User: The target is a kinesin light chain from an unclassified Pseudogymnoascus, possibly just one domain of it. Where does the starting minibinder sit?

Target: MANLAATWSQQGRYNKAEQLELQVLDLQKSVLGEKHPDTILAMANLAATYFVQQRYNEAEKLGVDVLSLYQEVLGDKHPDTISAREILMATYKKLGRYDEAKKLESQS

Starting binder: SPEPPPGTPAGRSLAIRRQIAKTLRLVAGNDEELDAIAQKYLDALADPGDRAYVHRLVEEIKREFAAQ

Here is the predicted structure of the unmutated complex.
Amino acid sequence: MANLAATWSQQGRYNKAEQLELQVLDLQKSVLGEKHPDTILAMANLAATYFVQQRYNEAEKLGVDVLSLYQEVLGDKHPDTISAREILMATYKKLGRYDEAKKLESQS
Amino acid sequence: SPEPPPGTPAGRSLAIRRQIAKTLRLVAGNDEELDAIAQKYLDALADPGDRAYVHRLVEEIKREFAAQ
């Protein structure tokens, strides 16, 4: 199975990779602004990547911010807002937080 | 062929399409939910190419799941 280094990496849960990705995102916020559609899209892509990697706590934290920003900047009916809502709903379901998923669905 | 630049209308369309694909694949195997979410996208999208893409994507996801 995984060697000791691989076991430690799993226990660390991608902390170095996450830190680097967050630093890149922070730079992007500085260059484009945190409400710029391209910045929000980068956050959305990262949240979806966390979800696919089964990192649901990270996906949830970022997904809440992504949805809030898209709602403010693009509105509830925009395709990117729809995507962010659906991914966050799926994230809540994976976390067993079914009432929160239902609340998001009723608000769409 | 090179991808369109991110800041252009074509690059924005590509980015939107990629997010739609990620989202619809989350519900692969549940055709009722897949069709319902796809309809939300169709109601929101004005561009005929983007709308056609959603239709093709739904068919592709259904076909891929059926082949598993």

Model: It lays two helices against a mostly helical surface, running from the target's N45 and F51 to the stretch between P79 and K93, which mixes nonpolar, polar and charged side chains. All structures and binding effects here are model predictions, not experimental findings.

User: What does N30D do to the binder?

Model: It is predicted to be helpful, and this variant becomes the incumbent. Neither asparagine nor aspartate at this loop position touches the target steadily, so contacts do not explain the gain.

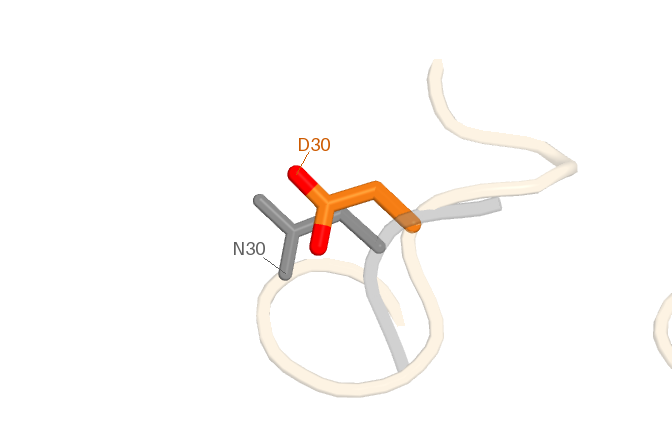
N30D has no target residue near enough to draw; close-ups show the old side chain in gray, the new in orange and target residues in blue. In every panel, a dashed line is a polar contact in that particular model; the discussion ignores those that don't recur across predictions.

User: And D35E?

Model: Predicted binding is unchanged, so the incumbent stays. The change lengthens an acidic side chain on helix 2, with no lasting target contact before or after.

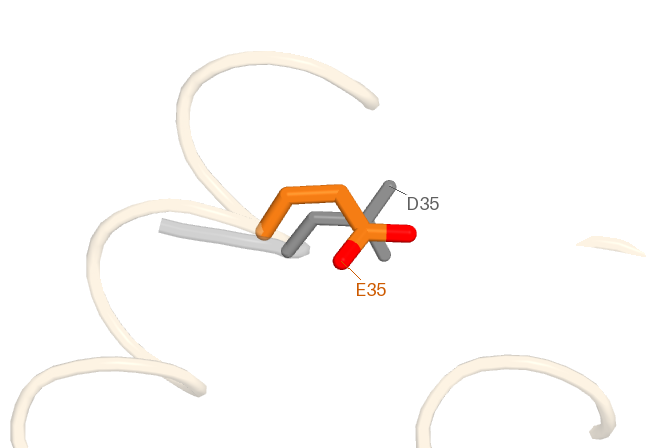
D35E, with no target residue close enough to show.

User: How does P6T fare?

Model: It is predicted to be harmless, but is not kept. The loop proline has no stable contact, while threonine rests against the target's D38. Elsewhere, the binder's T23 loses its hydrogen bond to the target's S83, which may offset that.

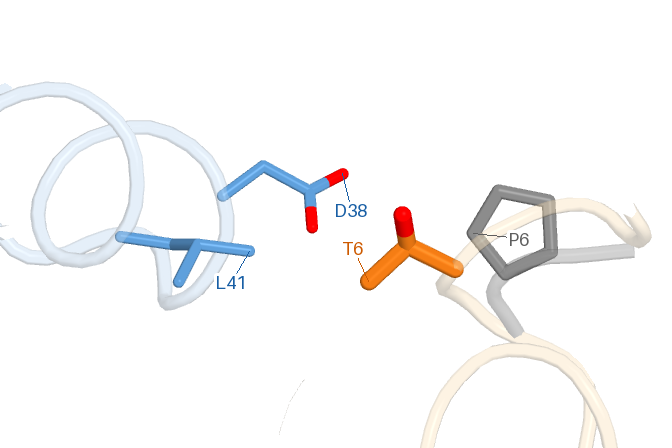
P6T with the target's D38 and L41.

User: What about I37M?

Model: That is a large predicted loss. Both side chains lie against the target's E86 from helix 2, but the variant loses the salt bridge from binder E33 to target K93. Branched isoleucine may hold this region in place better than flexible methionine.

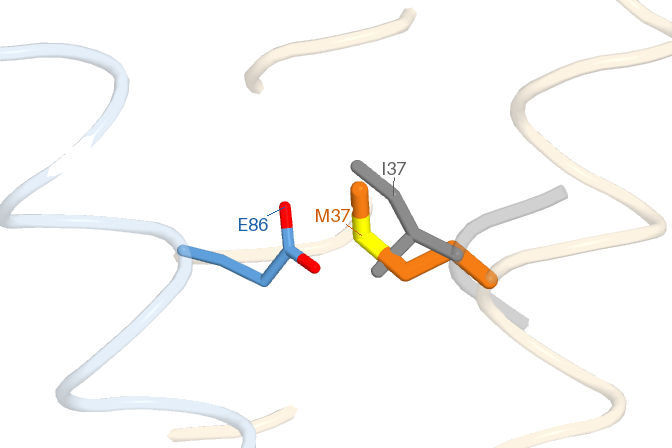
I37M beside the target's E86.

User: And K40I?

Model: Predicted binding is sharply reduced. The helix 2 lysine forms a salt bridge with the target's E86. Isoleucine cannot, and the variant has no reliable modelled pose.

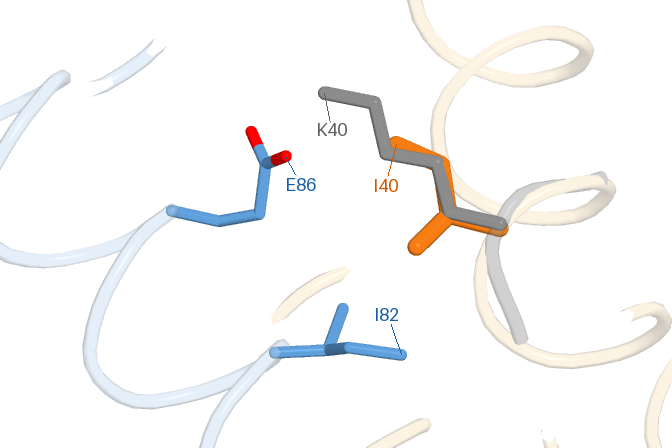
K40I laid onto the earlier pose, with the target's I82 and E86.

User: What happens with K40E?

Model: It is predicted to be very harmful, and its placement is uncertain. An acid replaces the positive partner of the target's E86, plausibly turning attraction into repulsion.

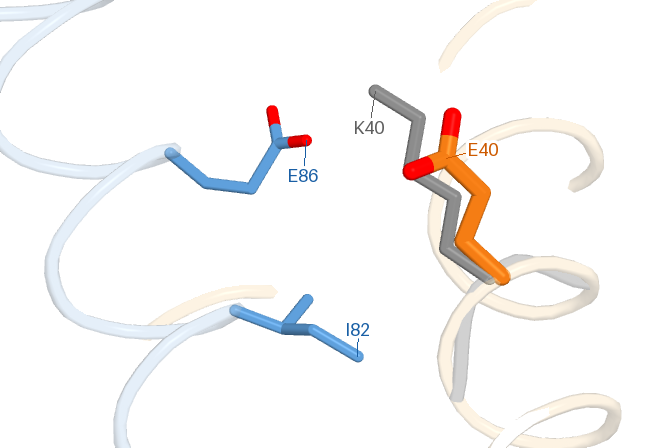
K40E overlaid on the earlier pose, near the target's I82 and E86.

User: How about I37R?

Model: This variant is predicted to bind far more weakly. Isoleucine's packing against the target's E86 gives way to no dependable pose, although arginine could in principle pair with that acid. Taken with I37M, this suggests that long, flexible side chains suit the position poorly.

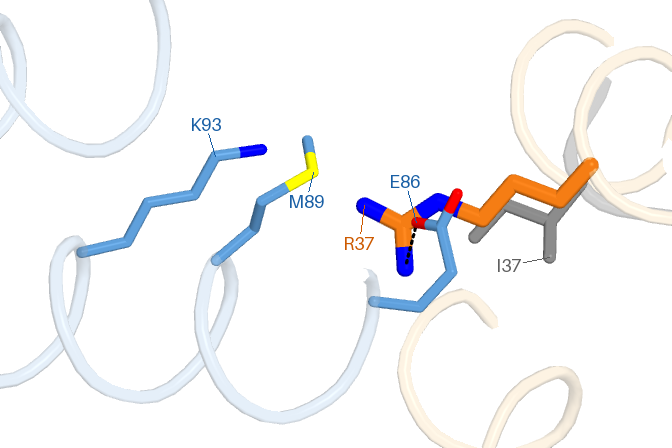
I37R with the target's E86, M89 and K93.

User: What does T23N do?

Model: It brings a large predicted loss. On helix 1, threonine hydrogen-bonds to the target's S83 and nestles against E86, whereas the asparagine variant cannot be placed with confidence. Asparagine is polar too, so threonine's particular shape probably matters.

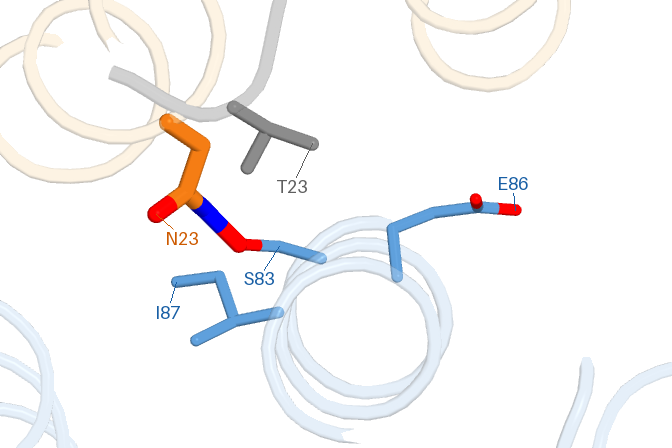
T23N among the target's S83, E86 and I87.

User: And A44R?

Model: Predicted binding is greatly reduced. The helix 2 alanine sits against the target's P79, and with arginine no trustworthy pose emerges. There may be too little room for a long, charged side chain.

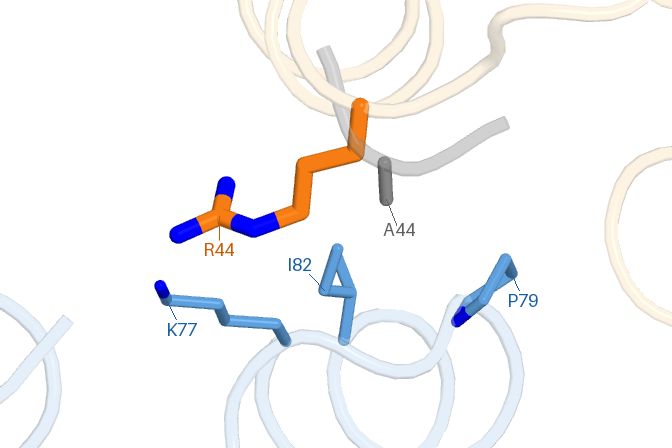
A44R with the target's K77, P79 and I82.

User: What comes of A15L?

Model: Predicted binding is essentially unchanged, and the incumbent stands. Alanine on helix 1 makes no consistent contact, while leucine reaches the target's L41. The added nonpolar contact apparently counts for little.

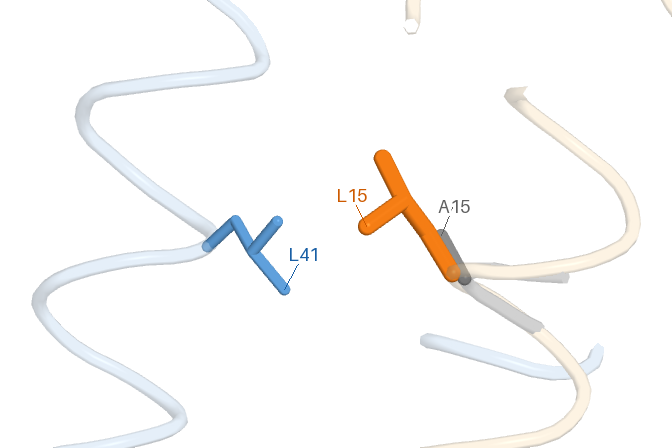
A15L beside the target's L41.

User: And T23Y?

Model: It is predicted to be strongly harmful, leaving the pose in doubt. Tyrosine has a hydroxyl, but on a bulky ring that probably cannot reproduce threonine's fit against the target's S83 and E86.

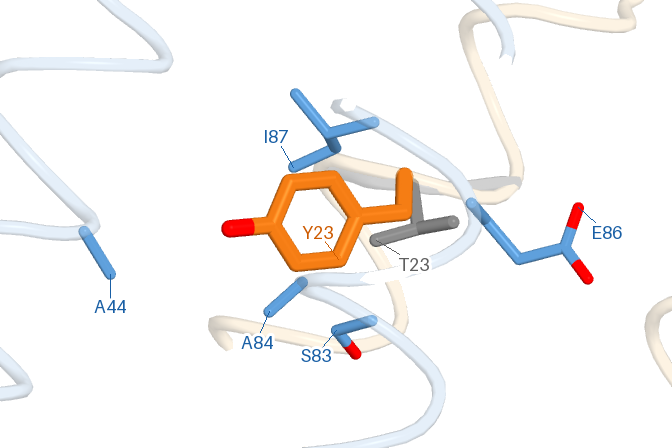
T23Y laid onto the earlier pose, with the target's A44, S83, A84, E86 and I87.

User: How does K40Q fare?

Model: The variant is predicted to bind much more weakly, and no convincing pose is found. Glutamine is fairly long and polar, but lacks the charge for lysine's salt bridge to the target's E86.

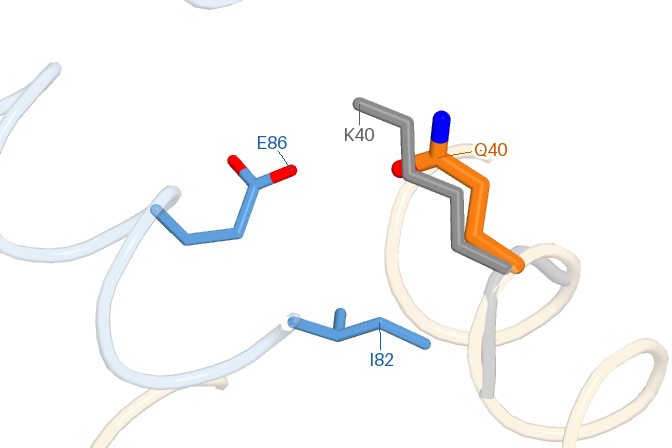
K40Q overlaid on the earlier pose, with the target's I82 and E86.

User: What about I16F?

Model: That is a clear predicted loss. Isoleucine on helix 1 packs against the target's H78 and P79, while phenylalanine only grazes H78 and D80. The flat ring seems to fit less well than a branched aliphatic chain.

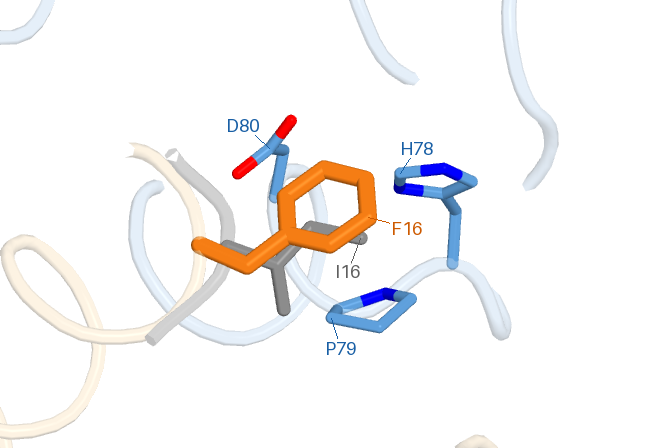
I16F with the target's H78, P79 and D80.

User: And K40M?

Model: Predicted binding is heavily reduced. The salt bridge to the target's E86 disappears and the binder takes a different pose, with methionine against the target's Q19, L20 and Q23. Isoleucine, glutamate, glutamine and methionine all lack lysine's positive charge, the likeliest common cause of their losses.

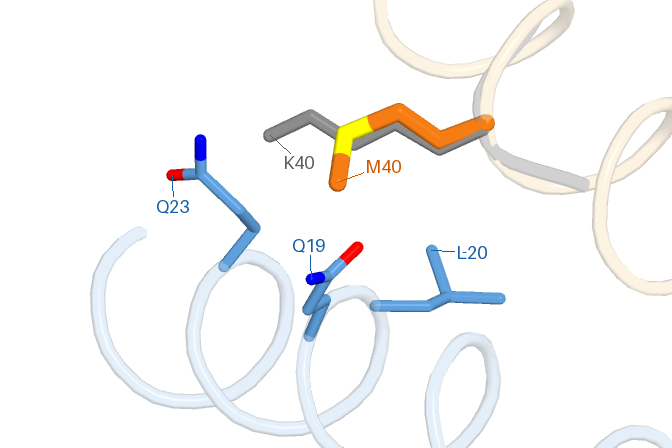
K40M with the old binder laid onto the new pose, near the target's Q19, L20 and Q23.

User: What does G29E do?

Model: It is a predicted gain, and the variant, which retains N30D, becomes the incumbent. The loop glycine has no steady contact, whereas glutamate forms a salt bridge with the target's K94. Helix 1 also adjusts: binder V27 now meets target I87 and A90, binder T23 trades packing on E86 for I87, and binder Q19 leaves target L41. The new charge pair may anchor the loop and encourage that repacking.

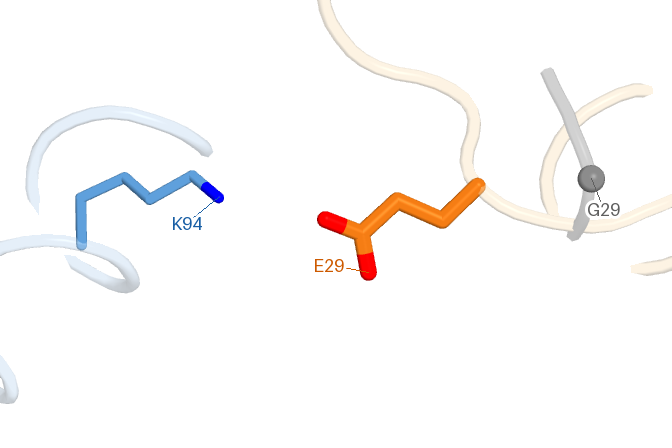
G29E and the target's K94, with the old binder laid onto the new pose.

User: How about L45F?

Model: It is predicted to be harmless, with no advantage, so leucine stays. Either side chain at this loop position covers the target's P79. The binder's Q19 and L26 pick up contacts with the target's L41 and V52, respectively, to no evident benefit.

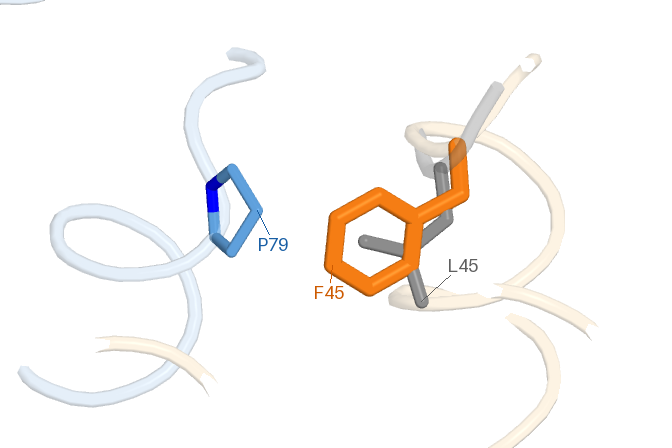
L45F beside the target's P79.

User: And K22E?

Model: Predicted binding is about the same, and the incumbent holds. The helix 1 lysine only brushes the target's N45 and A48, and glutamate just brushes A48, which may be why reversing the charge matters little. The binder's L45 also loses contact with the target's P79.

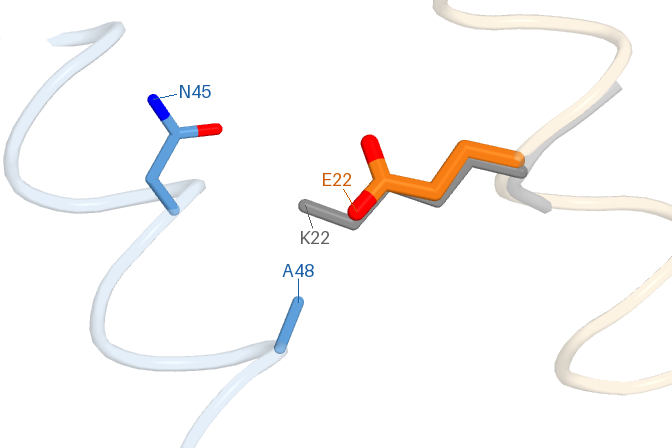
K22E with the target's N45 and A48.

User: Which design is best overall?

Model: The G29E/N30D variant, which is predicted to bind far more tightly than the start, with a confidently modelled interface.

Final binder: SPEPPPGTPAGRSLAIRRQIAKTLRLVAEDDEELDAIAQKYLDALADPGDRAYVHRLVEEIKREFAAQ

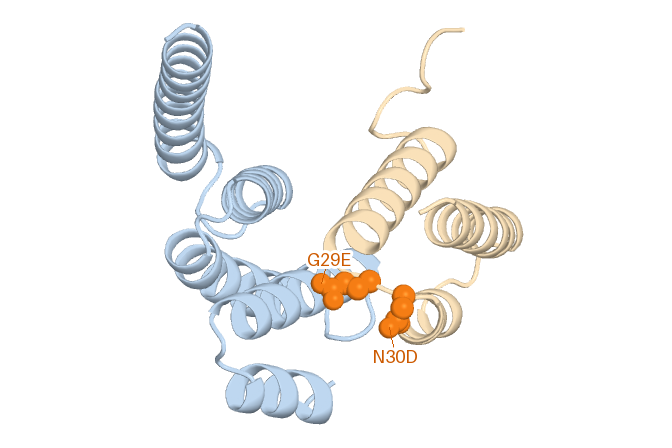
The final complex, with the target pale blue, the binder pale orange and the changed side chains at G29E/N30D as orange spheres.

User: What does this target want from a binder?

Model: The predictions favor a closely fitted core flanked by charge pairs. Binder K40 pairs with the target's E86 and, in the final design, E105, while binder E29 and E33 meet the target's K94 and K93. Aspartate is favored at binder position 30, for reasons the contacts do not reveal.

In the core, the binder's small T23 hydrogen-bonds to target S83, and its branched I16 and I37 fit against target P79 and E86. The binder's L26 covers target F51, its V27 meets I87 and A90, and its Y41 lies on P79 and I82 while bonding to S83, though these three are never varied.

On the binder, the predictions argue against removing the positive charge at 40, putting asparagine or tyrosine at 23, lengthening 37, or introducing phenylalanine at 16 or arginine at 44. Positions 6, 15, 22, 35 and 45 tolerate the changes tried, but extra contacts there bring no predicted gain.